Scientist: The surface this nanobody covers is a patch of strands and loops, edged by a short stretch of helix, on an ADP-ribosyltransferase from Leptotrichia.

The target sequence is: MTKNEIAKNINKTVKGIGRTIALDYKAEFKVGQILTAEKAESWTNGGEFIVETTRKYEYFLNCINEVDVHEVNYDLLSEAETEEDEKYAEEYYEVLGTDEDSYYEKEVLVPAGTKFEIISVADDSAFEEVGYCEITVKRI

The starting nanobody is: QLQLVESGGGLVQAGGSMRLSCAASRNIDGLLNGWHRQAPGKQRELVAKIRRGSTYEADSVKGRFTISRDNTKNTVYLQMNSLKVEDTAVYYCAAFDRWGGQAYWGQGTQVTVSS

Folding the sequences together gives this model.
Amino acid sequence: MTKNEIAKNINKTVKGIGRTIALDYKAEFKVGQILTAEKAESWTNGGEFIVETTRKYEYFLNCINEVDVHEVNYDLLSEAETEEDEKYAEEYYEVLGTDEDSYYEKEVLVPAGTKFEIISVADDSAFEEVGYCEITVKRI
Amino acid sequence: QLQLVESGGGLVQAGGSMRLSCAASRNIDGLLNGWHRQAPGKQRELVAKIRRGSTYEADSVKGRFTISRDNTKNTVYLQMNSLKVEDTAVYYCAAFDRWGGQAYWGQGTQVTVSS
Repeated sequence: MTKNEIAKNINKTVKGIGRTIALDYKAEFKVGQILTAEKAESWTNGGEFIVETTRKYEYFLNCINEVDVHEVNYDLLSEAETEEDEKYAEEYYEVLGTDEDSYYEKEVLVPAGTKFEIISVADDSAFEEVGYCEITVKRI
Repeated sequence: QLQLVESGGGLVQAGGSMRLSCAASRNIDGLLNGWHRQAPGKQRELVAKIRRGSTYEADSVKGRFTISRDNTKNTVYLQMNSLKVEDTAVYYCAAFDRWGGQAYWGQGTQVTVSS
């Protein structure tokens, strides 16, 4: 299975999903710009992603409206009844790069083709003042 | 409500070391924590930040300053080594709640590096 295939299995509608992007260079985000998920994207429903390395330019994308998502199931192994269930769960977690202990990340998958419009971009001073730049988006 | 209190600032000779502490009134593990500084006549700048063990130090201090956190004490540290006169500033502890859109700042502690 692939991450794109998993993300097509919509199982929840969530308002207020977020995504962190960390870069060594400034991105060119502008109000009115359309962001398209070229492939399945990992977002969070209020959780905390473990960021192995934070970087000079950190952006926090905050979606203000509802998005149809695949909410990650952290219980697949604990609910498995057959060897086939266990094999499915192991592949699912390997493909997503996660495990049952990562439930605090509250990961959701946004399917390829999902579009967001940038409605605000925090001022460049934010990188020095608060350590990240908030970008507010809406799903269109 | 979150209160942040800095300590450990003062006067130090160039080439010396100093450790700043920032005590938080509650658990801050889920927040982006940072040290910032403001020299006279300059804008406040980010010095270092930490979130859940991932750290970043600004290019001007990389290799000399290290940010760390002790969650059992709700305390963030800035270890400053090989101090330079250019490091003279008021140092502020900060915590940022990205989900709540809130920023919390300490009162600042003066660090003065003499030549």

Colleague: Numbering runs sequentially along each chain, without an antibody scheme. Every structure and every shift in binding here is a prediction, not a measurement.

Scientist: What does serine in place of Ala103, in the binder's CDR3, do?

Colleague: The starting design has no reliable placement on the target, so the alanine's contacts are unknown. The modelled interaction gets weaker. This mutant cannot be placed either, leaving the loss unexplained, and the start remains the running best.

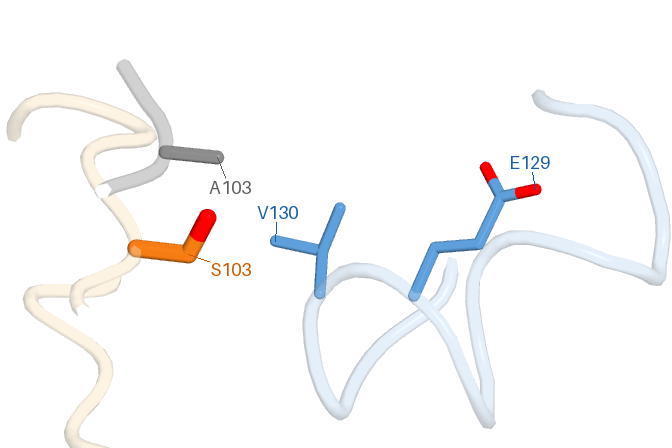
Serine in place of Ala103, with the old side chain gray, the new one orange and target Glu129 and Val130 blue. The close-ups each come from a single predicted structure, whose polar contacts are dashed; the description keeps to bonds found in a majority of the models.

Scientist: And that same swap together with glycine in place of Ser54 in CDR2 and phenylalanine in place of Arg98 in CDR3?

Colleague: Again, the old contacts are unknown. The modelled interaction becomes much stronger, and all three swaps enter the running best. Phe98 rests against target Phe49, Phe60 and Tyr132, Gly54 grazes target Thr54, and Ser103 makes no lasting contact. That aromatic patch plausibly suits a ring better than a charged arginine, though no mutant isolates this swap.

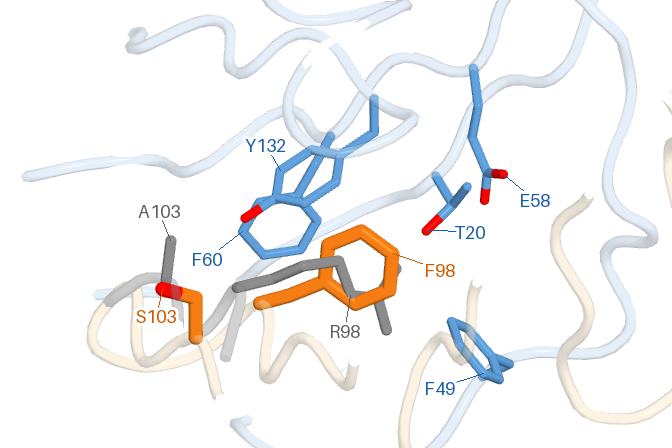
Phenylalanine in place of Arg98 and serine in place of Ala103, with target Phe49, Phe60 and Tyr132.

Scientist: What about glutamine in place of Lys49 in CDR2?

Colleague: The lysine lies against target Thr54, hydrogen-bonds to the backbone of Arg55 and Gly131, and forms a salt bridge with Glu58. The swap greatly weakens the modelled interaction. No dependable pose remains, perhaps because shorter, neutral glutamine cannot link those two target loops.

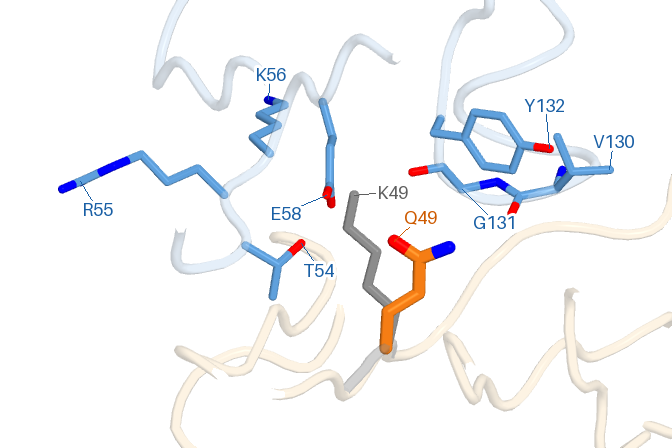
Glutamine in place of Lys49, overlaid on the earlier pose, with target Thr54, Arg55, Glu58 and Gly131.

Scientist: How does valine in place of Leu32 in CDR1 fare?

Colleague: Leu32 sits against target Gly131. With valine the modelled interaction is far weaker, and the binder's position becomes uncertain. Both residues are hydrophobic, so leucine's reach or shape probably matters.

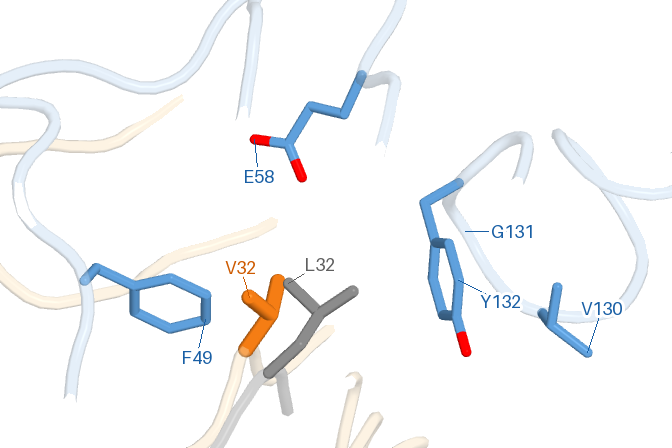
Valine in place of Leu32, with target Gly131 and Tyr132.

Scientist: Suppose the binder has asparagine in place of Leu32, threonine in place of Arg51 and leucine in place of Phe98?

Colleague: On the target, Leu32 meets Gly131, CDR2's Arg51 pairs with Glu58, and Phe98 covers the aromatic patch. The modelled interaction weakens sharply, with no trustworthy pose. Lost packing and lost charge could both contribute.

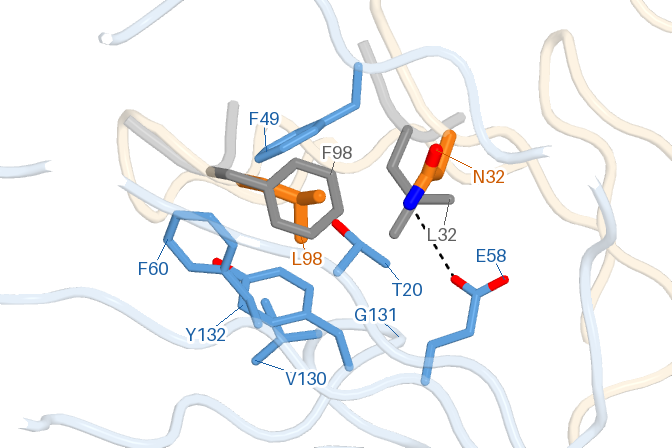
Leucine in place of Phe98 and asparagine in place of Leu32, with target Phe49, Phe60, Gly131 and Tyr132.

Scientist: What of glycine in place of Arg51, proline in place of Phe98 and phenylalanine in place of Trp99?

Colleague: The first two old residues supply that salt bridge and aromatic packing. Trp99, in CDR3, lies across target Ile17, Gly18, Thr44, Gly46 and Phe60 and hydrogen-bonds to the backbone of Gly47. This mutant's modelled interaction is much weaker, and its placement is unresolved. Proline may distort the loop, but each swap removes something, so none can be singled out.

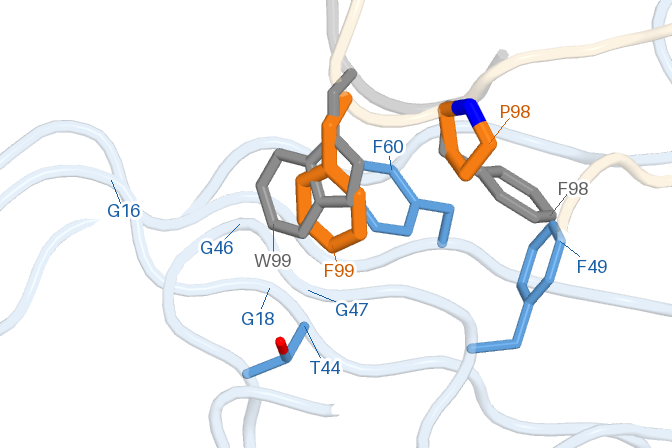
Phenylalanine in place of Trp99 and proline in place of Phe98, with target Gly18, Gly47, Phe49 and Phe60.

Scientist: And arginine in place of Leu32, glutamate in place of Arg51 and arginine in place of Tyr56?

Colleague: Leu32 and Arg51 meet target Gly131 and Glu58, while CDR2's Tyr56 lies along target Thr54, Arg55 and Lys56. The result is a far weaker modelled interaction, without a settled pose. Repulsion is one possibility, since glutamate would face target Glu58 and the binder's Arg56 would face a basic stretch.

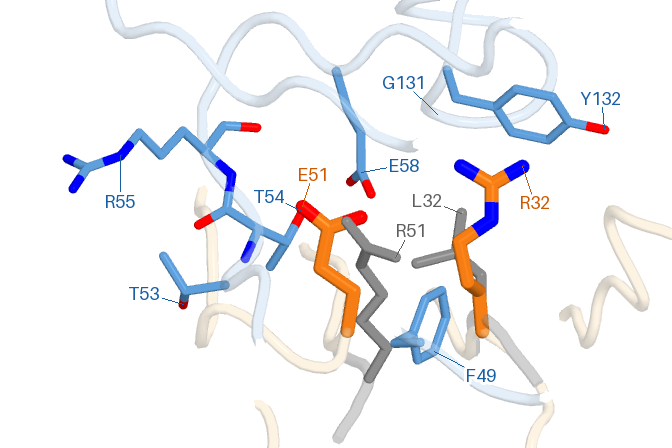
Glutamate in place of Arg51 and arginine in place of Leu32, overlaid on the earlier pose, with target Glu58 and Gly131.

Scientist: What happens with just glutamine in place of Tyr56?

Colleague: The tyrosine covers that same target stretch, Thr54 to Lys56. Replacing it makes the modelled interaction much weaker. The new contacts cannot be read reliably, but a flexible amide is probably a poor substitute for a broad ring.

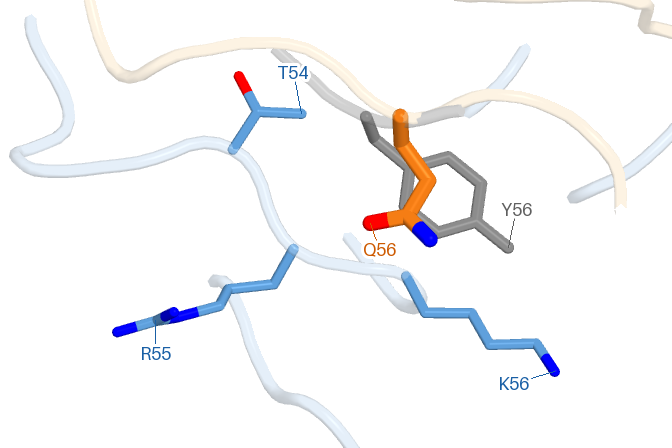
Glutamine in place of Tyr56, with target Thr54, Arg55 and Lys56.

Scientist: How about isoleucine in place of Leu31, threonine in place of Gly53 and tryptophan in place of Phe98?

Colleague: Leu31 in CDR1 has no consistent partner, Gly53 in CDR2 brushes target Thr53, and Phe98 sits on the aromatic patch. The modelled interaction gets far weaker, although a pose survives. The new threonine touches target Glu52 and hydrogen-bonds to the backbone of Val51. Trp98 keeps target Phe60 and Tyr132 but loses Phe49. The larger ring may fit badly, though the other swaps could be responsible.

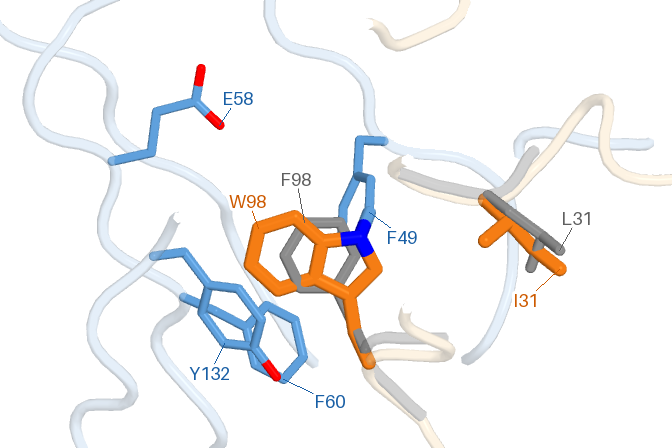
Tryptophan in place of Phe98 and isoleucine in place of Leu31, with target Phe49, Phe60 and Tyr132.

Scientist: What does histidine in place of Trp99 give?

Colleague: Trp99 spans the target surface around Gly18 and Gly46 and bonds to Gly47. Histidine leaves the modelled interaction much weaker and the pose in doubt. It can donate a hydrogen bond too, so its smaller ring is a likely shortcoming.

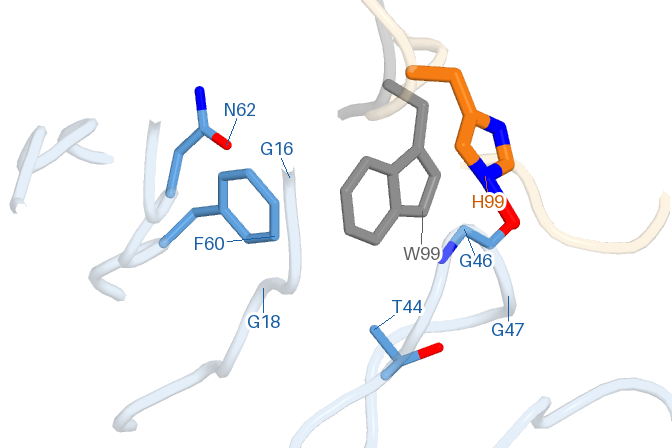
Histidine in place of Trp99, with target Gly18, Gly46, Gly47 and Phe60.

Scientist: And a mutant with asparagine in place of Gly54, glycine in place of Tyr56 and leucine in place of Phe98?

Colleague: Gly54 only skims target Thr54, whereas Tyr56 lines that loop and Phe98 meets the aromatic patch. Here the modelled interaction weakens greatly, and no clear placement emerges. Removing two packing rings together may explain it.

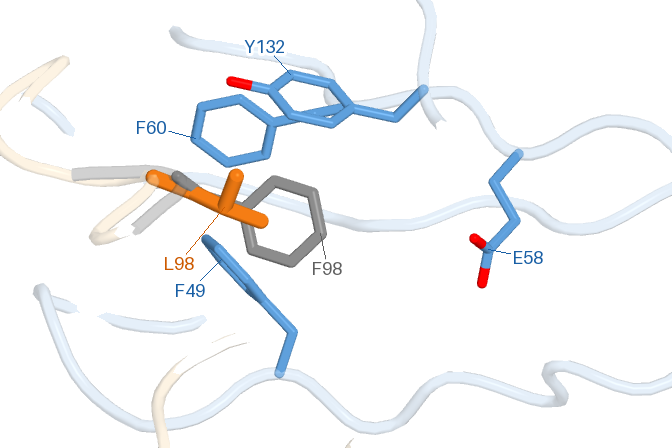
Leucine in place of Phe98, with target Phe49, Glu58, Phe60 and Tyr132.

Scientist: What about tyrosine in place of Arg51, asparagine in place of Gly54 and isoleucine in place of Phe96?

Colleague: Arg51 pairs with target Glu58, Gly54 skims target Thr54, and CDR3's Phe96 rests on target Val130. The modelled interaction comes out weaker. Tyr51 packs against target Phe49, Ile50 and Val51 and bonds to Phe49's backbone. Asn54's backbone bonds to target Thr53, and Ile96 meets target Gly131 and Tyr132. Binder Lys49 and Ser103 also gain hydrogen bonds to the target backbone at Lys56 and Val130, respectively. These additions apparently fail to offset what is lost, so the running best stands.

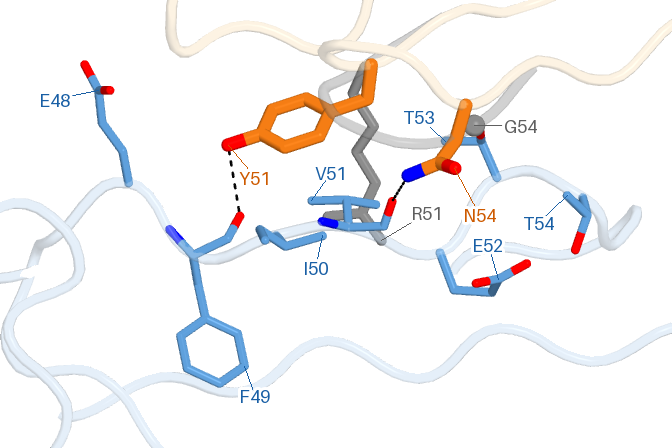
Tyrosine in place of Arg51 and asparagine in place of Gly54, with target Phe49, Ile50, Val51 and Thr53.

Scientist: How does valine in place of Trp99 do?

Colleague: The tryptophan provides broad packing and the bond to target Gly47. With valine, the modelled interaction is far weaker and the binder cannot be placed with confidence. As with histidine, a smaller side chain probably cannot cover this glycine-rich surface.

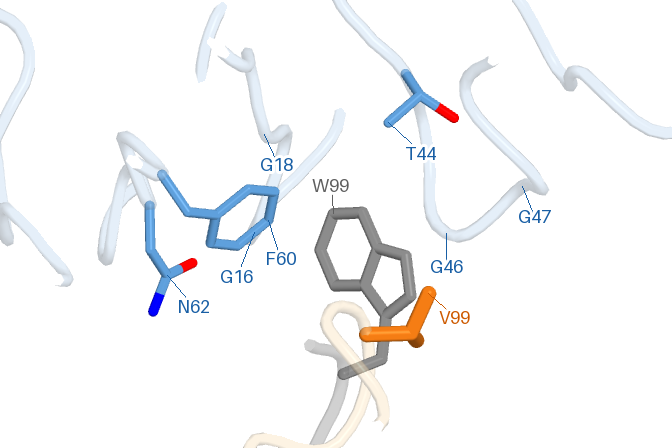
Valine in place of Trp99, with target Gly18, Thr44, Gly47 and Phe60.

Scientist: And glycine in place of Arg52 in CDR2?

Colleague: Arg52 forms a salt bridge with target Glu48 and leans on target Tyr104. The modelled interaction gets much stronger, making this mutant the running best. Gly52 hardly reaches target Glu52, but binder Arg51 now bonds to the backbone of target Thr53 and packs against Thr54. Binder Lys49 loses its salt bridge with target Glu58. Less bulk or more backbone freedom may let CDR2 settle better.

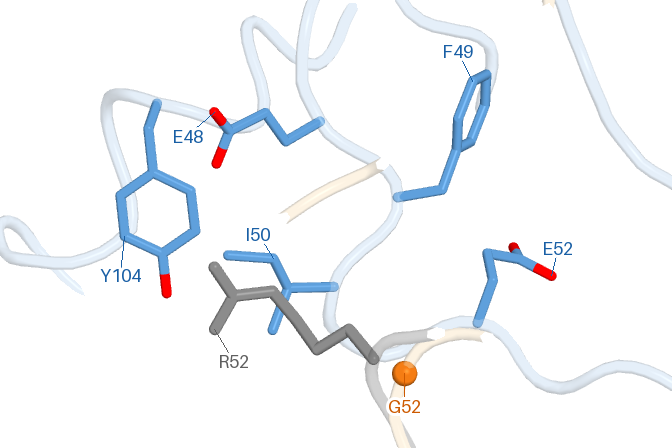
Glycine in place of Arg52, with target Glu48, Glu52 and Tyr104.

Scientist: What of phenylalanine in place of Tyr56, glutamine in place of Phe96 and glycine in place of Ser103?

Colleague: Tyr56 now lies on target Arg55 and Lys56, while Phe96 presses on target Val130 and Ser103 brushes it. The modelled interaction turns much weaker, with no reliable pose. Polar glutamine may suit that valine poorly, but the missing tyrosine hydroxyl or a looser CDR3 could matter too.

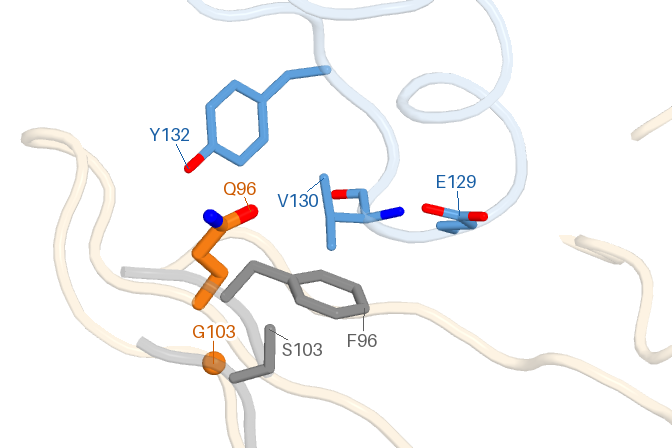
Glutamine in place of Phe96 and glycine in place of Ser103, overlaid on the earlier pose, with target Glu129, Val130 and Tyr132.

Scientist: Which design is best overall?

Colleague: The one carrying Gly52, Gly54, Phe98 and Ser103, with a confidently placed interface and a far stronger modelled interaction than the start: QLQLVESGGGLVQAGGSMRLSCAASRNIDGLLNGWHRQAPGKQRELVAKIRGGGTYEADSVKGRFTISRDNTKNTVYLQMNSLKVEDTAVYYCAAFDFWGGQSYWGQGTQVTVSS

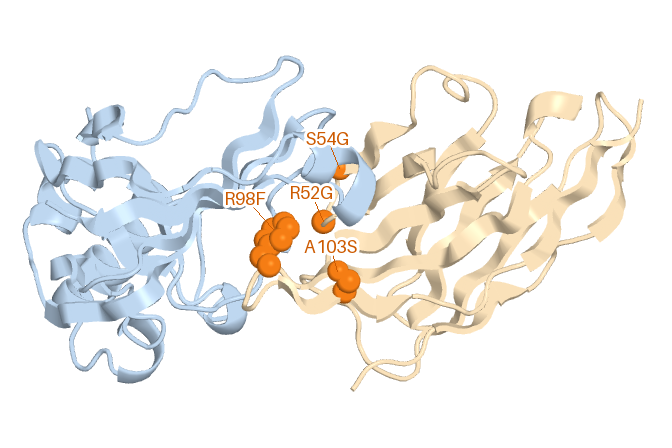
The whole final complex, with the target pale blue, the binder pale orange and side chains that differ from the start as orange spheres.

Scientist: So what does this target want from a binder?

Colleague: The predictions favor aromatic packing from CDR3: tryptophan at 99 over the glycine-rich surface, phenylalanine at 98 on the aromatic patch, and phenylalanine at 96 on target Val130. In CDR1 they favor leucine at 32. In CDR2 they favor lysine at 49 for hydrogen bonds to the target backbone, arginine at 51 facing target Glu58, tyrosine at 56 along the basic loop, and glycine at 52. Positions 51, 54, 96 and 98 change only alongside others, so their preferences are less certain.

The framework adds untested contacts: His36 and Leu46 meet the target helix around Glu128, and Asp59 pairs with target Lys56. The predictions argue against shrinking binder Leu32, Tyr56 or Trp99, putting glutamine at 49, or keeping arginine at 52, even though that arginine makes a salt bridge.